Designing a nanobody against a YafQ family toxin

The target was a bacterial YafQ family toxin from a type II toxin-antitoxin system, or possibly one domain of it: MMKIRFKKSFWKYYAKLTSKQRKAVDRAIVIFRKDPFSPKLRNHSLRGKLSDERSIVAGYDLRIIFREEGGYCLVIMITVGTHDEVYK

The starting binder was a nanobody: QVQLVESGGGLVQAGDSLRVSCAGSGFIPGFSVRGWFRQAPGKEREFVASIDFDGSTNYADSVRGRFTISRDNAESMMYLQMNSLKPEDTAVYYCAAGFDIGDTYMKPSDYQYWGQGTQVTVSS

Predicted structure:
Amino acid sequence: MMKIRFKKSFWKYYAKLTSKQRKAVDRAIVIFRKDPFSPKLRNHSLRGKLSDERSIVAGYDLRIIFREEGGYCLVIMITVGTHDEVYK
Amino acid sequence: QVQLVESGGGLVQAGDSLRVSCAGSGFIPGFSVRGWFRQAPGKEREFVASIDFDGSTNYADSVRGRFTISRDNAESMMYLQMNSLKPEDTAVYYCAAGFDIGDTYMKPSDYQYWGQGTQVTVSS
């Protein structure tokens, strides 16, 4: 069973989102709990295949950055924000 | 910041019903698990009930069939309907919210935010 943990940075940026954006993020996490590879999430690695960070879509122009260990035995949600904010 | 506030506690007779409520404020995620715990004098805080965002519930054996947990995500409210109350149910009742996924939500350490508690006293 997959375990999901959240870094403080995730909550810092989550709190800055609008109510509509937070609902979209919540929905993305619900989908992720069921299937992290759902086509709706467009789960992909960052900076090519050597990066340990991954991205999912969490609403219009919103991304969640995370990493996984042990084939998704543990997932760490690192941050959330717009495309421009998360690719800085 | 997240705050949880319980209400609806009181003094009732054995066999009575009581409904306690938990109001949440702040940025409580919609994917959170909500729980009720209780603590009697001289005892450790014990699990009572939990409800996941999808309505999945779990209950301690001592309350199964008598207590019903529910939530209203639109209003950030959670409720515990307590029927057929017994003197043994006397305790301070705490609501809690947990975000870490993959836990059983039966332990206090599975929850990140807590209310201040509401007293429920059941006289014989």
């Amino acid at each position: 069973m997959m375990k999901i943990r959240f870094k403080k940075s995730f909550w810092k940026y989550y709190a800055k989102l609008t109510s509509k954006q937070r609902k979209a993020v919540d929905r993305a996490i619900v989908i992720f709990r069921k299937d992290p590879f759902s086509p709706k999430l467009r789960n992909h690695s960052l900076r090519g295949k050597l990066s340990d960070e991954r991205s999912i879509v969490a609403g219009y122009d919103l991304r969640i950055i995370f990493r996984e260990e042990g084939g998704y035995c543990l997932v760490i949600m690192i941050t959330v924000g717009t495309h421009d904010e998360v690719y800085k | 910041q997240v705050q949880l506030v319980e209400s609806g506690g009181g003094l009732v007779q054995a066999g009575d019903s009581l409904r306690v409520s938990c109001a949440g404020s702040g940025f409580i995620p919609g994917f959170s698990v909500r729980g009720w715990f209780r603590q009697a004098p001289g005892k450790e805080r014990e699990f009572v009930a939990s409800i996941d965002f999808d309505g999945s519930t779990n209950y301690a054996d001592s309350v199964r069939g008598r207590f019903t947990i529910s939530r209203d995500n639109a209003e950030s409210m959670m409720y515990l309907q307590m029927n057929s109350l017994k003197p043994e149910d006397t305790a301070v009742y705490y609501c809690a919210a947990g975000f870490d996924i993959g836990d059983t939500y039966m332990k206090p350490s599975d929850y990140q935010y807590w209310g201040q508690g509401t007293q429920v006293t059941v006289s014989s």

The site combined a target strand running from Lys3 to Phe6 with a helical surface bearing Trp11, Tyr14, Ala15, Arg22, Asp26, Ile29, Val30 and Arg33. Numbering runs sequentially along each chain rather than following an antibody scheme. All structures, and all verdicts on whether a mutation helped, hurt or left binding alone, were computed rather than measured.

In the binder's CDR1, Phe27 lay against target Tyr14, Ala15 and Arg22, Pro29 against Trp11 and Tyr14, and Phe31 among Phe6, Trp11, Asp26 and Ile29. In CDR2, Asp52 formed a salt bridge with target Arg33, while Phe53 covered Val30 and Arg33. In CDR3, Phe99 met target Trp11, and the binder's Asp100, Ile101 and Asp103 lined the strand. Each mutant was made from, and compared with, the best design so far, called the incumbent.

1. G30R, F31H and I101E together were strongly disfavored by the calculation. In the starting design, the backbone of Gly30 hydrogen-bonded to target Asp26, Phe31 occupied a largely hydrophobic patch, and Ile101 rested against target Ile4 and Arg33. The mutant could not be placed reliably on the target. Putting polar histidine and charged glutamate into nonpolar contacts was plausibly costly, but the mutations could not be judged separately. The starting design remained the incumbent.

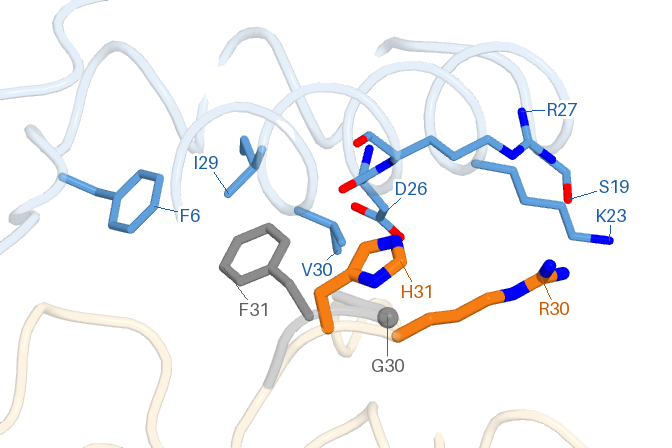
F31H and G30R overlaid on the earlier design's pose, with old side chains gray, new ones orange and target residues, including Phe6, Asp26 and Ile29, blue. Dashes in these pictures mark polar contacts in a single prediction; only those that persist from model to model count as bonds in the text.

2. The calculation favored D103Y, and this mutant became the incumbent. Asp103 in CDR3 had formed a salt bridge with target Arg5. Tyrosine exchanged that for a hydrogen bond to Arg5 and packing against both Lys3 and Arg5. Lysine and arginine carry their charges on long hydrocarbon stems that can support a ring, so engaging more of the strand may have made up for the lost charge pair.

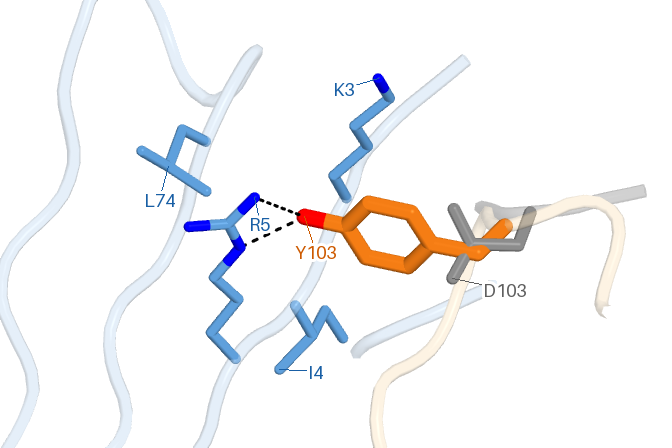
D103Y beside target Lys3, Ile4, Arg5 and Leu74.

3. F53N, in CDR2, was heavily disfavored and was dropped. The incumbent's Phe53 lay against target Arg33, whereas the asparagine mutant had no dependable binding arrangement. An aromatic ring offers arginine a broad, electron-rich face, which a small amide probably could not replace.

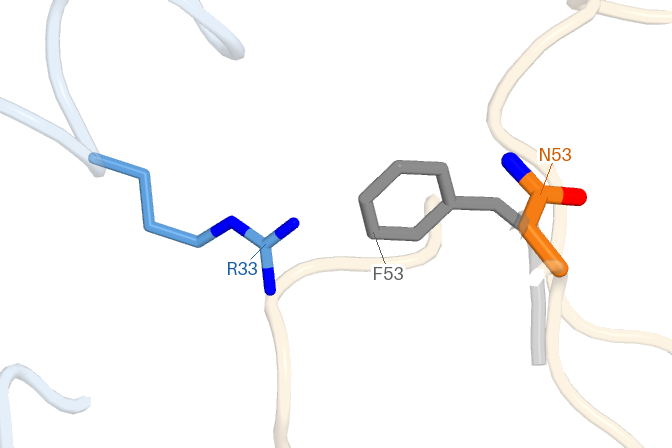
F53N next to target Arg33.

4. Y103F was essentially neutral in the calculation, so the incumbent kept its tyrosine. Removing the hydroxyl eliminated the hydrogen bond to target Arg5, but the ring still rested on Lys3 and Arg5. This small change suggested that packing mattered more than the hydrogen bond in the earlier gain.

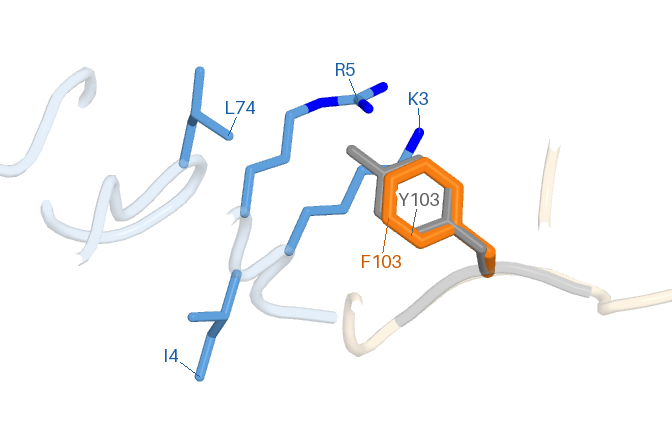
Y103F with target Lys3, Ile4, Arg5 and Leu74.

5. F53E was disfavored by a wide margin and was set aside. Glutamate might in principle have paired with target Arg33, against which Phe53 had packed, but no trustworthy complex emerged. The binder's Asp52 already supplied a partner for that arginine. A neighboring acid may have crowded negative charge while giving up the ring's surface.

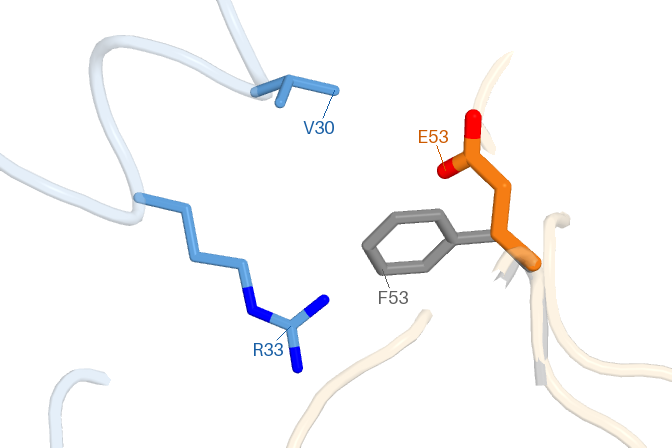
F53E superimposed on the earlier design's pose, near target Val30 and Arg33.

6. On its own, G30R was favored by the calculation, and it joined D103Y in the incumbent. The backbone hydrogen bond from this CDR1 position to target Asp26 survived, and arginine added packing against the same residue. No salt bridge was seen, so the extra contact surface was the likelier benefit. The result also pointed to F31H, I101E or both as the trouble in the first mutant.

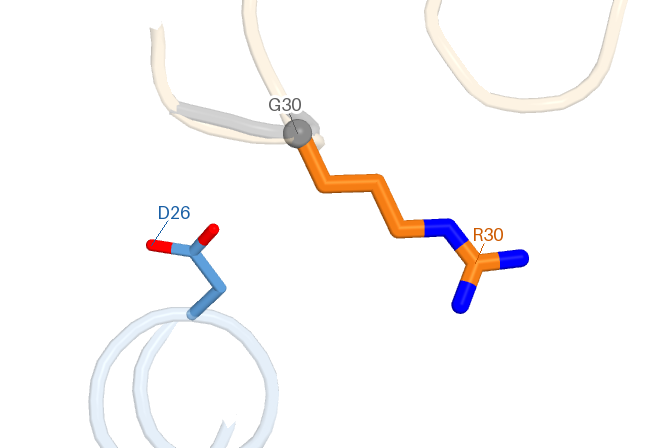
G30R alongside target Asp26.

7. The combination of F31N, S56N and D100P was sharply disfavored, leaving the incumbent unchanged. Binder Ser56 had made no lasting contact, but Phe31 had filled the patch around target Phe6 and Trp11. Asp100 had packed and formed a salt bridge with target Arg5, and hydrogen-bonded to the Phe6 backbone. The mutant's placement was uncertain. Loss of the ring or the acid seemed the likeliest cause, and proline may also have strained CDR3.

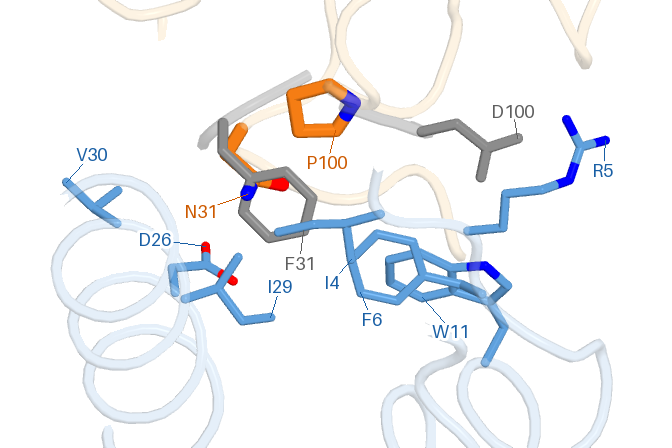
F31N and D100P laid onto the earlier design's pose, with target residues including Arg5, Phe6, Trp11 and Ile29.

8. F27Y, F31V and Y103F were disfavored as a set and were not kept. Tyr27 retained contact with target Ala15 but lost Tyr14 and Arg22. Val31 still touched target Asp26 and Ile29 but no longer reached Phe6 or Trp11. New contacts from binder Pro29 to target Tyr14, and from binder Ile101 to target Phe6, did not compensate. Since Y103F had been neutral alone, the thinner CDR1 packing was probably responsible.

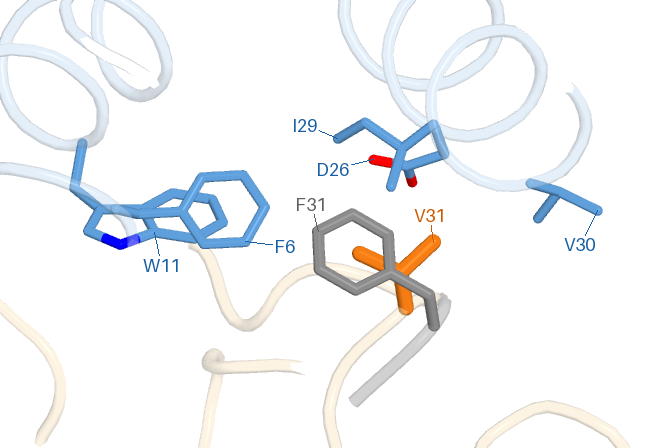
F31V amid target Phe6, Trp11, Asp26, Ile29 and Val30.

9. The calculation strongly disfavored F31L, F99G and I101L, and the incumbent stood. Leu31 lost target Phe6 and Trp11, and Gly99 only grazed them, where Phe99 had rested on Trp11. Leu101 preserved the backbone pairing with target Ile4 and the earlier packing, and also reached Phe6. Elsewhere, binder Arg30 lost its hydrogen bond to target Asp26, and binder Asp100 its salt bridge to Arg5. Stripping aromatic partners from Trp11 may have loosened the wider interface.

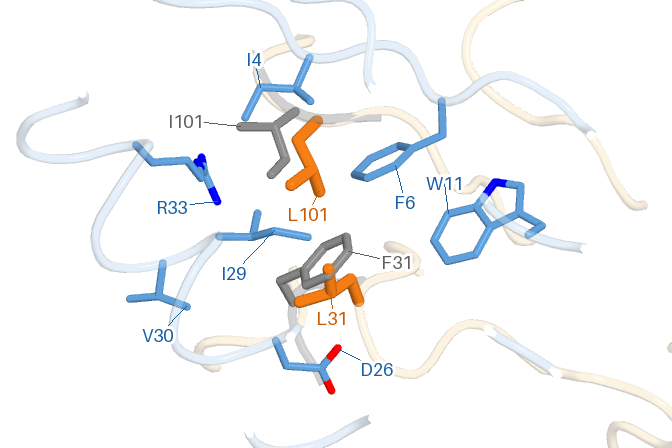
I101L and F31L among target residues including Ile4, Phe6, Trp11 and Arg33.

10. G102Y was neither favored nor disfavored to any clear degree, so glycine stayed. Gly102 in CDR3 had only brushed target Met1, Met2 and Lys3, whereas tyrosine settled against Lys3. However, the binder's neighboring Tyr103 gave up its packing on target Arg5 and met Met1 instead. The added ring apparently redistributed contacts without a net benefit.

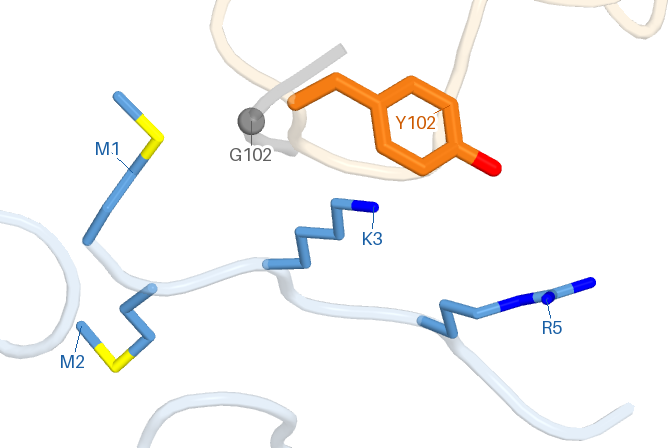
G102Y near target Met1, Met2, Lys3 and Arg5.

11. P29V was greatly disfavored and was discarded. In the incumbent, Pro29 sat against target Trp11. Valine met Tyr14 instead, and the adjacent binder Arg30 lost its backbone hydrogen bond to target Asp26, although binder Ile101 gained contact with Phe6. Proline restricts its own backbone, so it may have held CDR1 in a shape that another small nonpolar residue could not maintain.

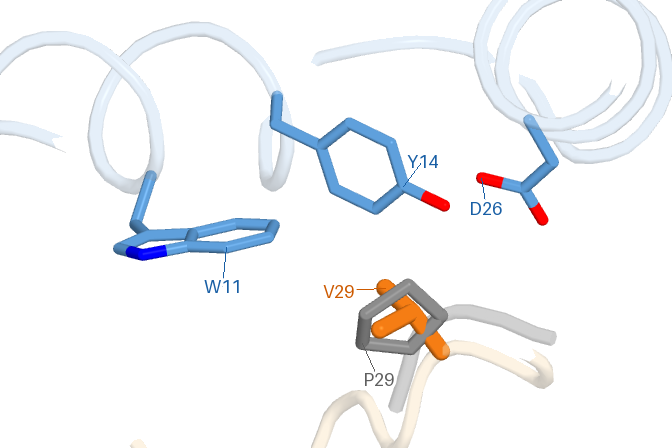
P29V with target Trp11, Tyr14 and Asp26.

12. A mutant carrying P29T, F99I and G102E was heavily disfavored by the calculation and went no further. Binder Pro29 and Phe99 had both leaned on target Trp11, while Gly102 had hardly engaged the target. No reliable structure showed what the replacements did. Disturbing Trp11's partners in both CDR1 and CDR3 was a plausible cause, though a contribution from the glutamate could not be excluded.

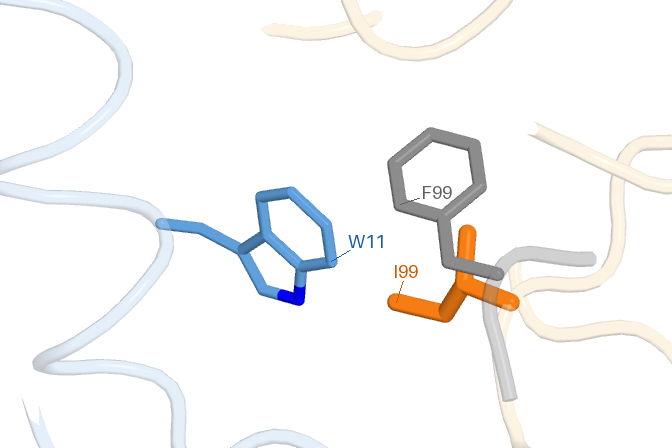
F99I overlaid on the earlier design's pose, beside target Trp11.

13. The calculation disfavored P29D by a large margin, so proline was retained. The mutant lacked a credible position on the target, leaving its contacts unknown. Aspartate would have replaced the ring that lay on target Trp11 with a charge that is costly to shield from water, not far from the target's acidic Asp26. It would also have freed the loop's backbone.

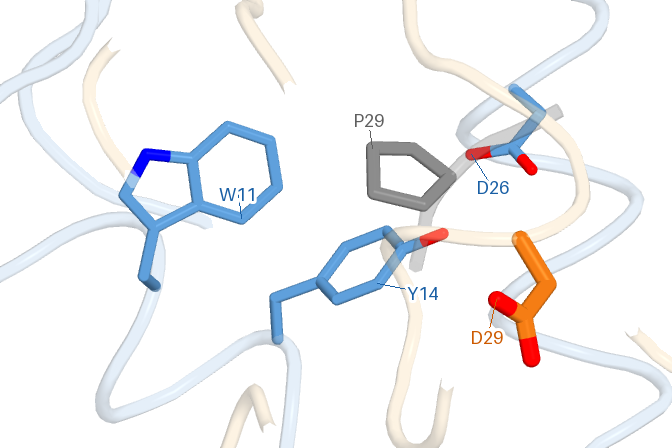
P29D placed on the earlier design's pose, near target Trp11, Tyr14 and Asp26.

14. F53V, D100F and I101Q were together strongly disfavored, and none was carried forward. The original residues had supplied, respectively, a ring against target Arg33, an acid paired with Arg5, and nonpolar packing on Ile4 and Arg33. The modelled complex was too uncertain to interpret. Glutamine could in principle have kept the backbone pairing with Ile4, but such bonds often depend on surrounding side chains to hold them in register.

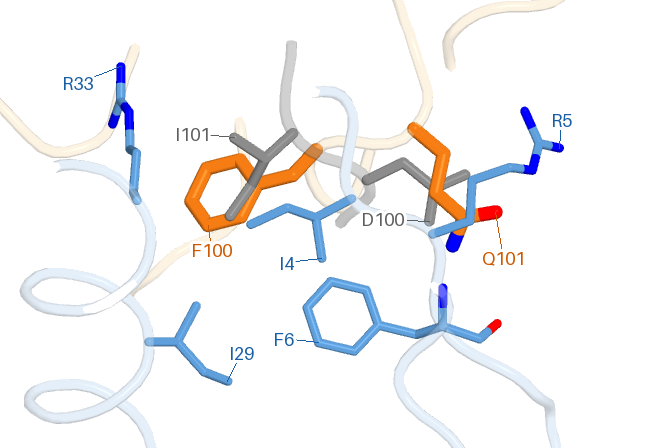
I101Q and D100F superimposed on the earlier design's pose, with target Ile4, Arg5, Phe6, Ile29 and Arg33.

15. P29R was severely disfavored, and the incumbent held. With a long, flexible cation replacing the proline that had touched target Trp11, no convincing complex was predicted. Nonpolar, acidic and basic replacements had now each fared badly alone. Their shared defect was more likely the loss of proline's shape and rigidity than any particular charge.

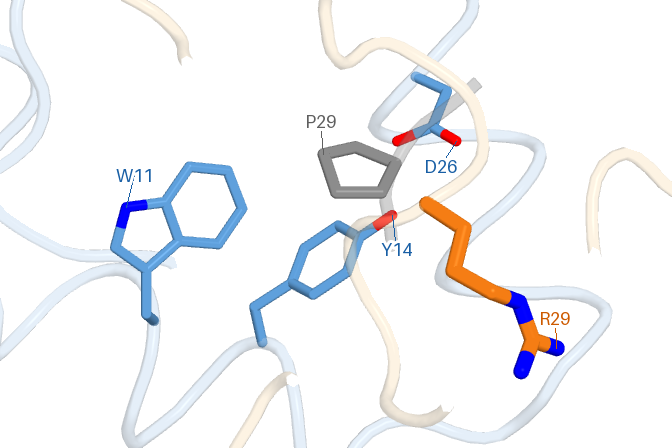
P29R laid onto the earlier design's pose, beside target Trp11, Tyr14 and Asp26.

16. G98A, Y103D and M106R were favored by the calculation and gave a new incumbent. The restored Asp103 formed salt bridges with target Lys3 and Arg5, whereas at the start it had paired only with Arg5. Binder Ile101 regained a backbone hydrogen bond to Arg5, while Asp100 lost its bond to the target's Phe6 backbone and Arg30 came near the like-charged target Lys23. Binder positions 98 and 106 made no persistent target contact before or after. They may have adjusted CDR3 indirectly, but the contacts did not establish this, and no single mutation could take the credit.

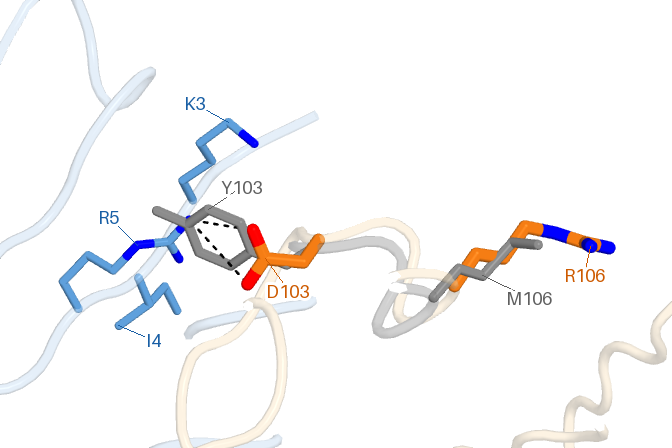
Y103D and M106R with target Lys3, Ile4 and Arg5.

17. F99S was disfavored and was not adopted. Serine still touched target Trp11, as phenylalanine had, but the binder's Phe31 lost its own contact with that tryptophan. The large CDR3 ring may therefore have both covered Trp11 and helped seat CDR1 against it.

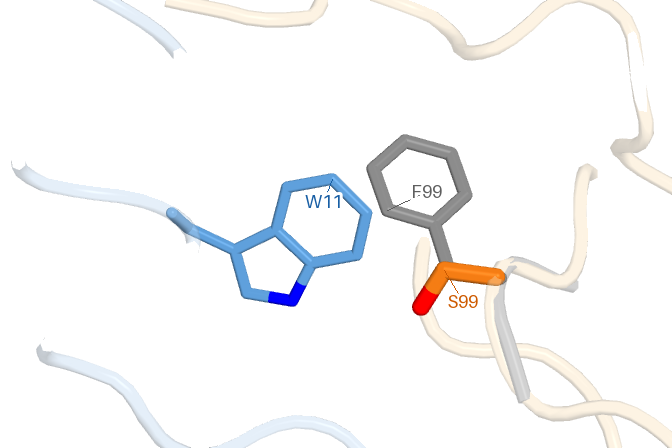
F99S next to target Trp11.

The best design overall was mutant 16, which the calculation strongly favored over the start and whose interface was predicted with confidence. It carried G30R, G98A and M106R, with position 103 back to aspartate: QVQLVESGGGLVQAGDSLRVSCAGSGFIPRFSVRGWFRQAPGKEREFVASIDFDGSTNYADSVRGRFTISRDNAESMMYLQMNSLKPEDTAVYYCAAAFDIGDTYRKPSDYQYWGQGTQVTVSS

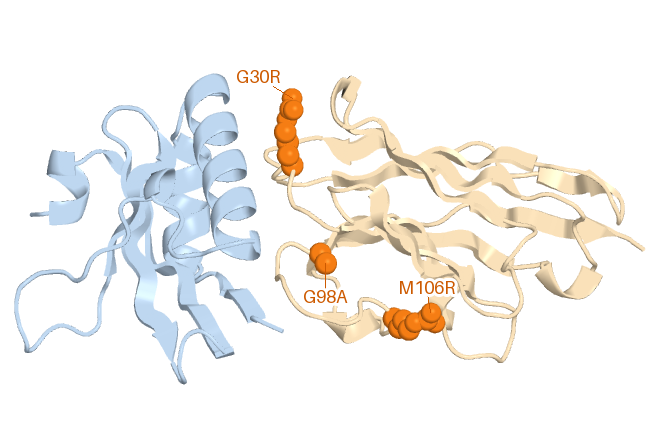
The whole final complex, with the target pale blue, the binder pale orange and side chains that differ from the start as orange spheres.

On the helical side of this target, the predictions favored a binder that surrounded Trp11 with Pro29, Phe31 and Phe99, while its Phe27 covered target Tyr14, Ala15 and Arg22. Single mutations supported the rigid proline at 29 and the large ring at 99; the case for phenylalanine at 27 and 31 rested on combined mutants. At binder position 30, arginine was preferred to glycine beside target Asp26. Target Arg33 was best served by a ring at binder position 53, next to the salt bridge from Asp52.

Along the strand, the favored designs kept an acid at binder position 100 for target Arg5, and a nonpolar Ile101 with its backbone paired to target Ile4. Position 103 accepted a ring or an aspartate, in either case engaging both Lys3 and Arg5 of the target, while a ring at 102 brought no clear gain. The predictions argued against replacing Pro29, shrinking the aromatic side chains around target Trp11, or putting polar residues into the packing positions, even where an opposite charge lay nearby.